The starting design is a nanobody set against a largely helical stretch of a sigma-70 family RNA polymerase sigma factor from Sphingobacterium wenxiniae. Residues are numbered sequentially along each chain, with no antibody numbering scheme.

Target: MSKMSFVTWSSEEHLIAKELSQLIDQEVDRMPPTMRNVFTMSRNQAMTIKDISLELSLSEQTVKNNISLALNKLKSKFK

Starting design: EVQLVESGGGLVQAGGSLRLSCVASGIYFDIFLMAWYRQPPGNERDWVATIYDERTKYADSVKGRFTVSRDNAKNTLYLQMNSLEPEDTATYYCWDQLYQIWGQGTLVTVSS

The two are predicted to dock like this:
């Protein structure tokens, strides 16, 4: 498809970004509670590993492990 | 905290090449859903290219001239820009879809 100089990739890209956001949110909602809380604090609240560790009373290693597990679950859905 | 830092911008003559880098830092373990955008002076931010998993997509205006790639060992996303045109002049940003964060941008100026 020949695109006109003022069209259309941004509309297409906009729709793709929205679909990805919805899929990510759906997968986050399906995570086990601790994993979901840790990932949401990191992703949406921009909390450091130390901050999350203090807030949830988890070791920093446990926080890191949960973030890694969350990322792996998300990656499996987009393969 | 995850941060994105772009670099590699500068002034280049039309027909030239530049390679942009976007380094992800913090608890970022793997580059897998990231994109490049650009904002021409006085205009809105436009999509340039996306990498998701091992696949890439490009805006029609840059296909064949730009290549996105990554080096997960360095947590770095690249944009190789060849055959640059004055219309490619913009501030280039990287974007991470999972963390929904932007880098600070790097200015590319292409002179005729």

All structures and binding outcomes here are computational estimates, and none has been checked by experiment. In CDR1, I27 rests against target I49 and I67, while F29 meets target I67, S68 and L71. D30 forms a salt bridge with target K75, and F32 and L33 gather around target F78, whose backbone accepts a hydrogen bond from CDR2 residue R55. In CDR3, Q97, L98 and Y99 lie against target L20, I24 and R43, respectively. Framework residues Y37 and W47 meet target E13. This design is the first parent sequence, and the parent is replaced only when a design improves on it.

Y28P+L98N is less likely to bind than the parent sequence, by the model. Y28 has no stable contact to lose, but L98 touches target I24 and makes a backbone hydrogen bond to target R43. No reliable pose emerges, so a poor match between polar asparagine and this hydrophobic site is only an inference.

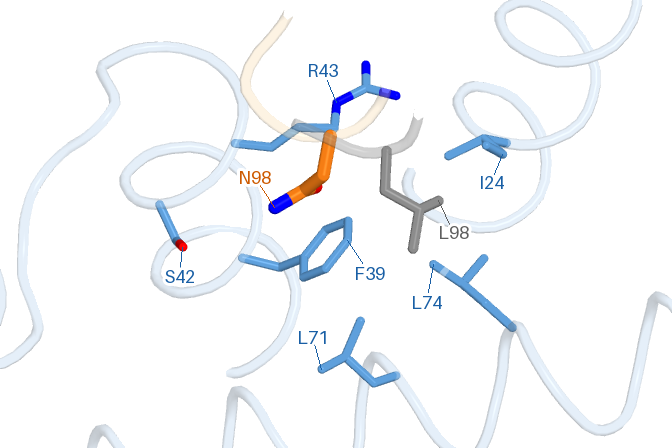
L98N near target I24, F39 and R43, with the old side chain in gray, the new one in orange and target residues in blue. In every panel, a dashed line is a polar contact in that particular model; a bond that most other predictions lack is treated as absent in the text.

D53L+L98Y+Y99F also lowers the modeled likelihood of binding. CDR2 residue D53 only grazes target F78 and K79 in the parent, whereas the CDR3 mutations put a ring beside target I24 and remove a hydroxyl from the ring against target R43. Crowding at position 98 is possible, although the pose is too uncertain to show it.

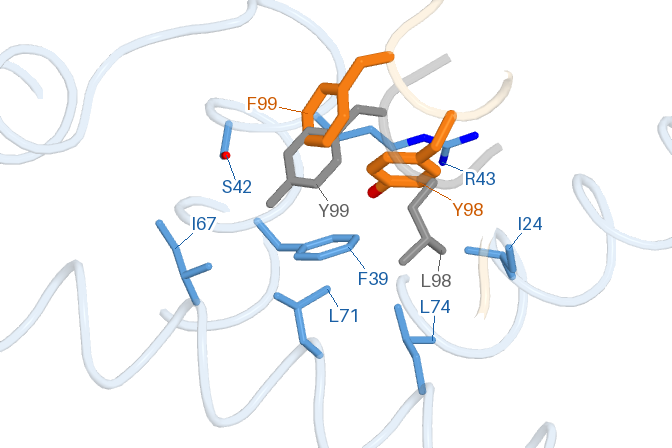
L98Y+Y99F with target I24, F39, S42 and R43.

With F29I+L33I+L98F, the model again finds binding less likely. All three side chains remain hydrophobic, but their shapes change where the parent meets target I67, L71, F78 and I24. The design has no dependable placement, suggesting that hydrophobicity alone is not enough.

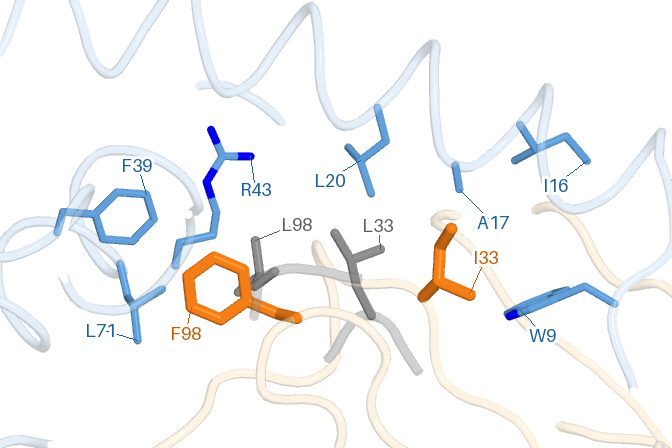
L98F+L33I with target L20, F39, R43 and L71.

For L33D+D53R, predicted binding is less likely, and the pose is unresolved. Aspartate replaces a leucine lying against target F78, and burying its charge there would probably be costly. Arginine at position 53 may also bring positive charge near target K79.

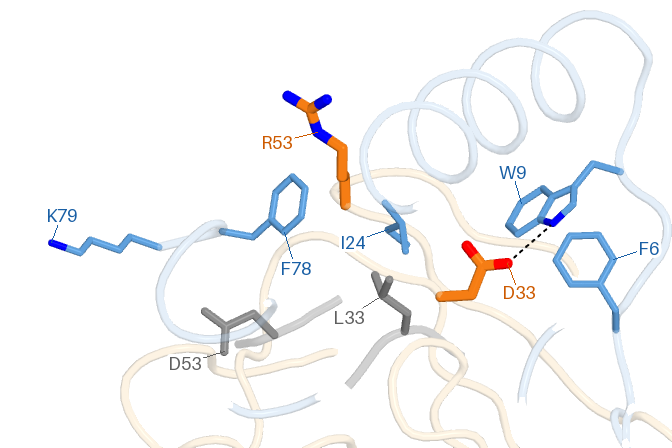
L33D+D53R with target I24, F78 and K79.

F32P+L33F is about as likely to bind as the parent, by the model, and is not carried forward. Proline gives up the contacts of F32 with target K75 and F78, while F33 reaches target L20 and I24 as well as F78. The pose shifts, adding contacts that include K57 with target I16 and L98 with target F39. These gains may offset the lost ring.

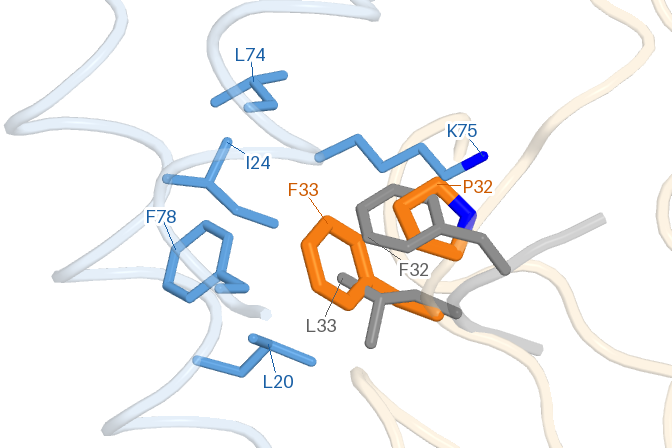
L33F+F32P with target L20, I24, K75 and F78.

The model rates I27R+D53T+L98A less likely to bind. Arginine puts a charge where I27 meets target I49 and I67, and alanine removes most of the side chain that reaches target I24. Either could weaken hydrophobic packing, but there is no trustworthy pose to confirm this.

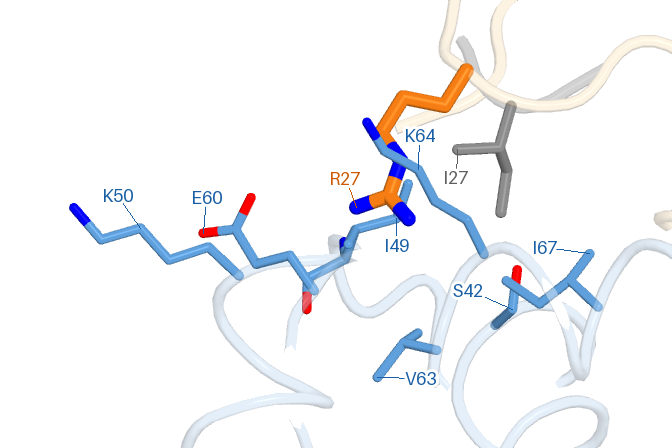
I27R, overlaid on the parent's pose, with target I49, K64 and I67.

I27T+R55Q+L98R likewise makes binding less likely in the model and leaves the placement uncertain. The hydrophobic partners of target I49, I67 and I24 become polar or charged, and the arginine bonded to the backbone of target F78 is replaced. Any of these could contribute.

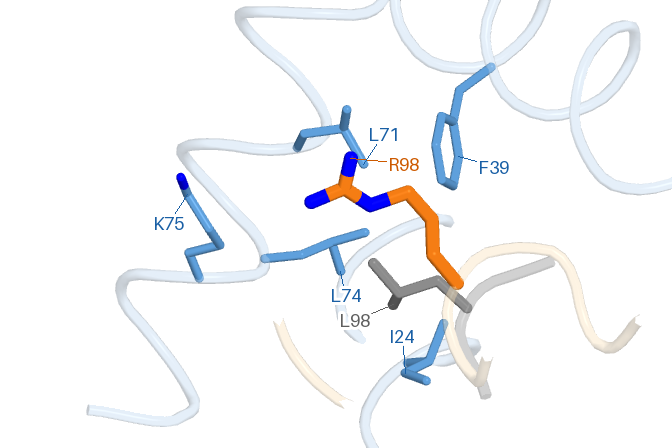
L98R, overlaid on the parent's pose, with target I24, F39 and L71.

Y28P+D53G+Q100R is far more likely to bind, by the model, and becomes the parent sequence. Where Y28 had no lasting contact, P28 nestles against target K64 and I67, and its ring may also stiffen CDR1. G53 merely brushes target F78. R100 turns a marginal CDR3 position into a salt bridge with target D25, despite lying near the like charge of target R43. As the pose shifts, L33 gains target I24, K57 gains target I16 and L98 gains target F39, while I27 loses target I67. No mutation can be credited alone, and the earlier result with Y28P+L98N shows that proline does not guarantee a gain.

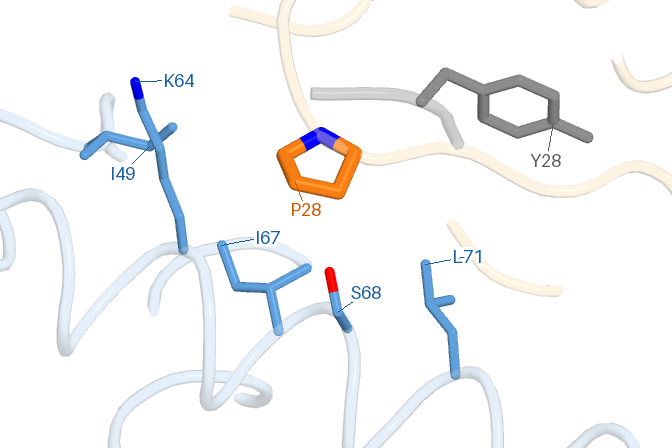
Y28P with target I49, K64, I67 and L71.

Against this new parent, P28Y+G53D+Q97N is far less likely to bind in the model, which settles on no clear pose. The two reversions remove the proline that meets target K64 and I67 and restore an acid at position 53. Asparagine may also be too short to replace Q97, which touches target L20 and hydrogen-bonds to the backbone of target A17.

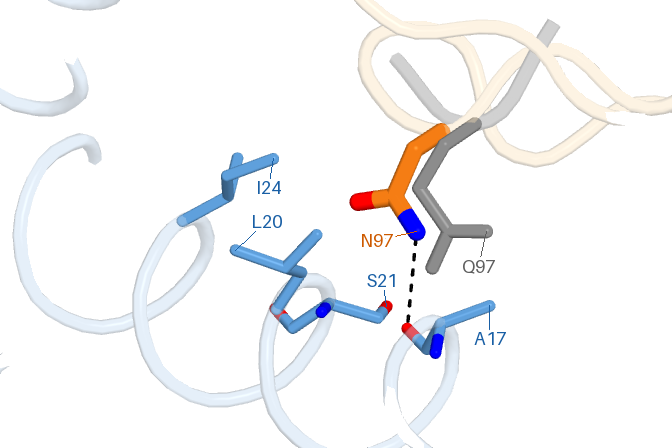
Q97N with target A17, L20 and S21.

The modeled chance of binding falls sharply with L98Y+Y99P+R100N. In the parent, L98 fits among target I24, F39 and L74, Y99 covers target F39 and R43, and R100 pairs with target D25. No reliable pose is found, plausibly because the mutations disturb this packing, remove the charge pair and constrain the CDR3 backbone all at once.

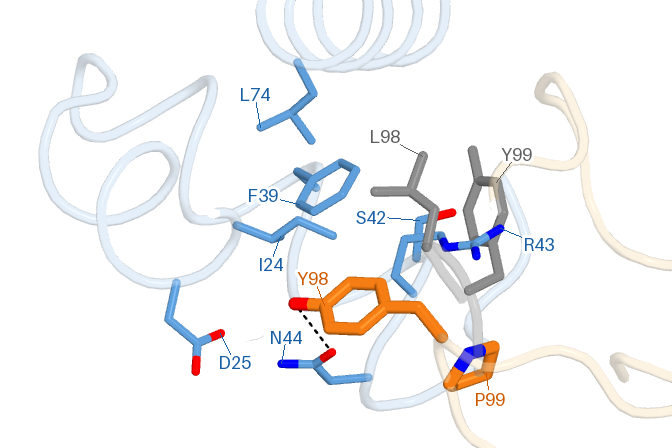
L98Y+Y99P with target I24, D25, F39 and R43.

P28S+L33V is less likely to bind, according to the model. Serine loses the proline's contacts with target K64 and I67 and only skims target S68 and L71. The shorter valine keeps target F78 but no longer reaches target L20 or I24. Y99 trades target F39 for S42 and I101 gains target Q45, apparently too little to compensate.

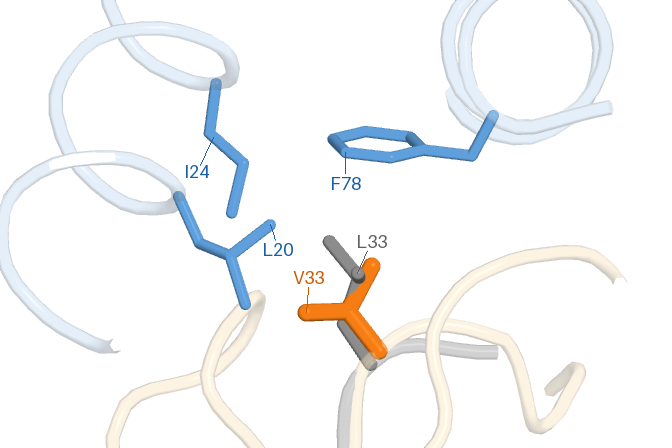
L33V with target L20, I24 and F78.

D30G+G53N+Y99R leaves binding far less likely by the model's estimate. Glycine cannot keep the salt bridge to target K75, and arginine replaces an aromatic ring beside target F39 and the positively charged R43. Repulsion there is a reasonable guess, but the pose is undetermined.

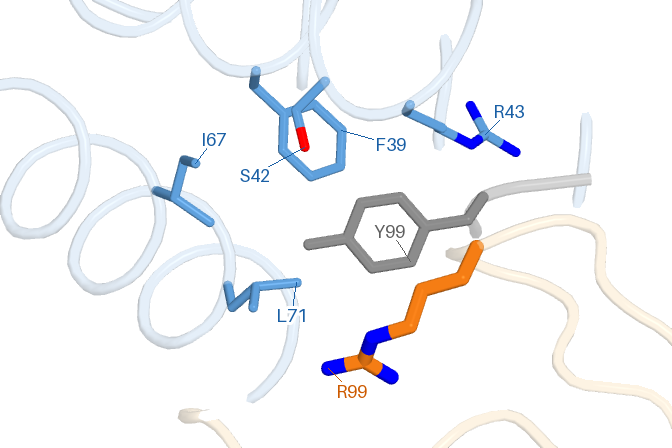
Y99R with target F39, S42 and R43.

For D30I+F32Y, too, the model puts the likelihood of binding far below the parent's. I30 lies against target L71 and K75 but forms no salt bridge. Y32 adds hydrogen bonds to the backbone of target K75, F78 and K79 while losing target L74, and L98 loses target F39. With several small contacts gained elsewhere, the interface does not readily explain so large a drop.

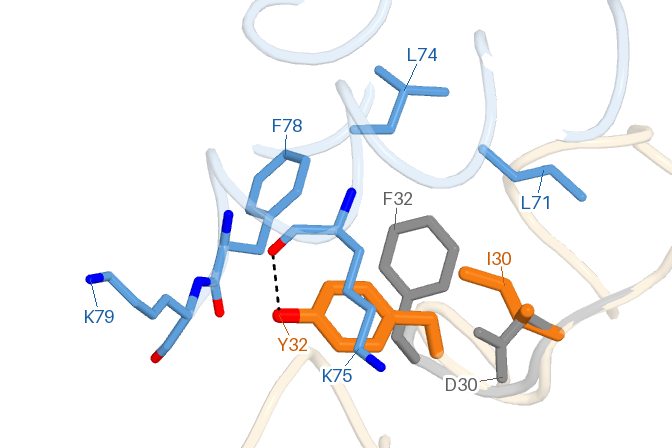
F32Y+D30I with target L71, L74, K75, F78 and K79.

F32A+Y52F is much less likely to bind in the model and has no credible pose. Alanine removes the ring lying against target L74, K75 and F78, while CDR2 residue Y52, beside target L20, loses its hydroxyl. F32P was tolerated earlier alongside L33F, so the trouble may be losing the ring with no larger neighbor to compensate.

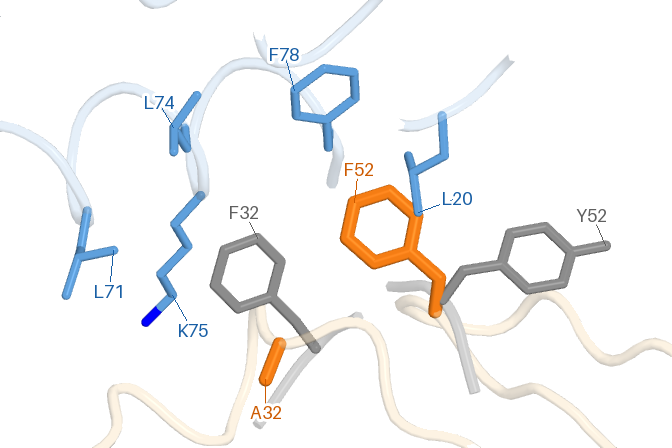
F32A+Y52F with target L20, L74, K75 and F78.

D30Q+K57R is more likely to bind, by the model, and takes over as the parent sequence. Q30 exchanges the salt bridge with target K75 for a contact with target L71 and a hydrogen bond to target N72. In CDR2, where K57 touched target I16, R57 forms salt bridges with target E12 and E13, an acidic pair well suited to its broad guanidinium group. The pose shifts: I27 regains target I67, F32 reaches target L20, and L33 moves from target I24 and F78 to I16, while L98 loses target L74. The new polar bonds may account for the gain, though neither mutation is tested alone.

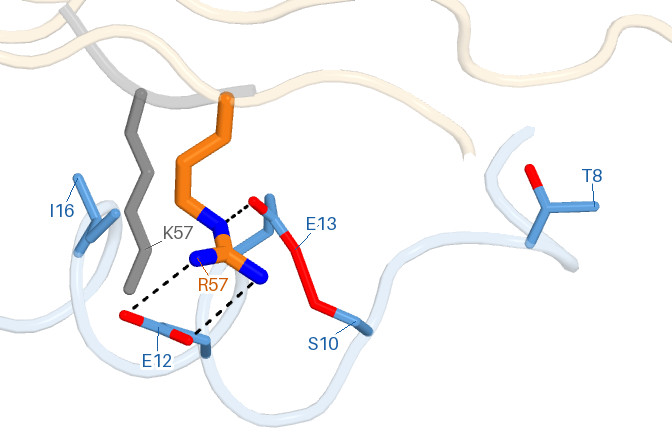
K57R with target E12, E13 and I16.

With P28T+Q30Y, binding becomes far less likely in the model. T28 hydrogen-bonds to target S68 and touches target L71 but abandons target K64 and I67. Y30 leans on target K75 and loses the bond to target N72. F32 also loses target L20, L33 loses target I16, and Y52 loses a hydrogen bond to target E19, suggesting that the disturbance spreads across the interface.

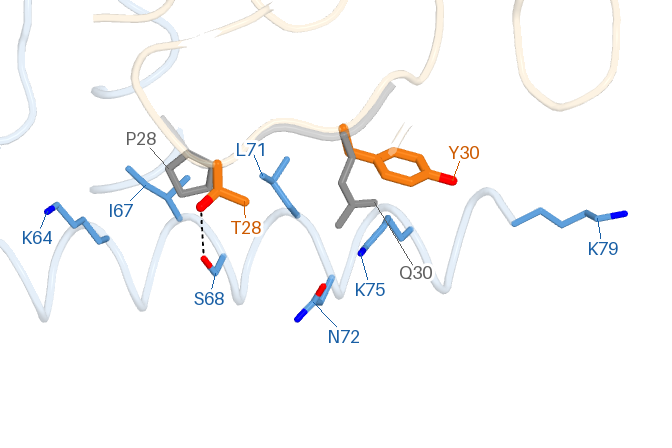
P28T+Q30Y with target K64, I67, S68, N72 and K75.

F29L+Q97T+I101F is far less likely to bind, by the model. F29 makes only glancing contact with target L71 in this parent, Q97 meets target L20, and I101 in CDR3 meets target Q45. Threonine may fall short and phenylalanine may be too bulky, but without a dependable pose the cause stays open.

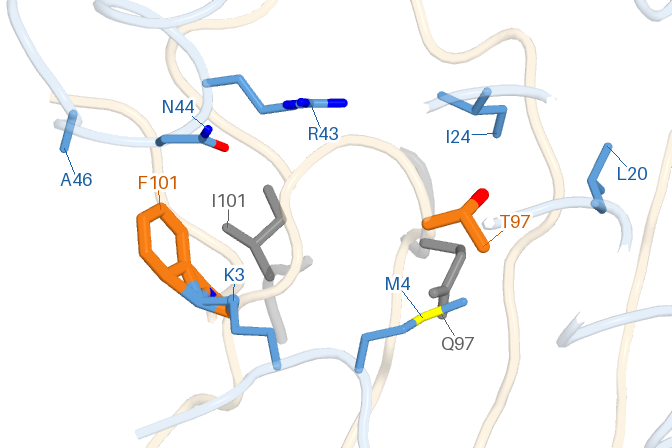
Q97T+I101F with target L20, I24 and R43.

The best design overall carries Y28P+D30Q+D53G+K57R+Q100R. By the model, it is far more likely to bind than the starting design, and its interface is predicted with confidence.

Final design: EVQLVESGGGLVQAGGSLRLSCVASGIPFQIFLMAWYRQPPGNERDWVATIYGERTRYADSVKGRFTVSRDNAKNTLYLQMNSLEPEDTATYYCWDQLYRIWGQGTLVTVSS

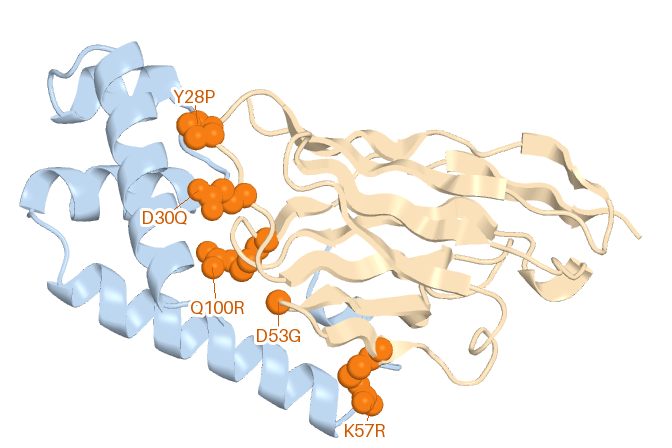
The final complex, with the target in pale blue, the binder in pale orange and side chains that differ from the start as orange spheres.

For this target, the predictions favor hydrophobic side chains against the nonpolar faces of its helices: I27 and P28 at target I49, K64 and I67, F32 among target L20, L71, L74 and F78, L33 at target I16, A17 and L20, and L98 at target F39 and L71. Around these, they favor Q30 bonding to target N72, Q97 against target L20 and Y99 against target S42 and R43. The target's acidic patch is met by R57 at E12 and E13 and by Y52 and R55 at E19. The favored design also has glycine at position 53 and an arginine at position 100 that bonds to the backbone of target R43.

The predictions argue against replacing L98 or P28, shortening Q97, putting polar residues at position 27, or placing an acidic or β-branched residue at position 33. Extra hydrogen bonds do not ensure a better predicted outcome when hydrophobic contacts are lost with them. Because every design combines mutations, these preferences are inferences from groups of changes.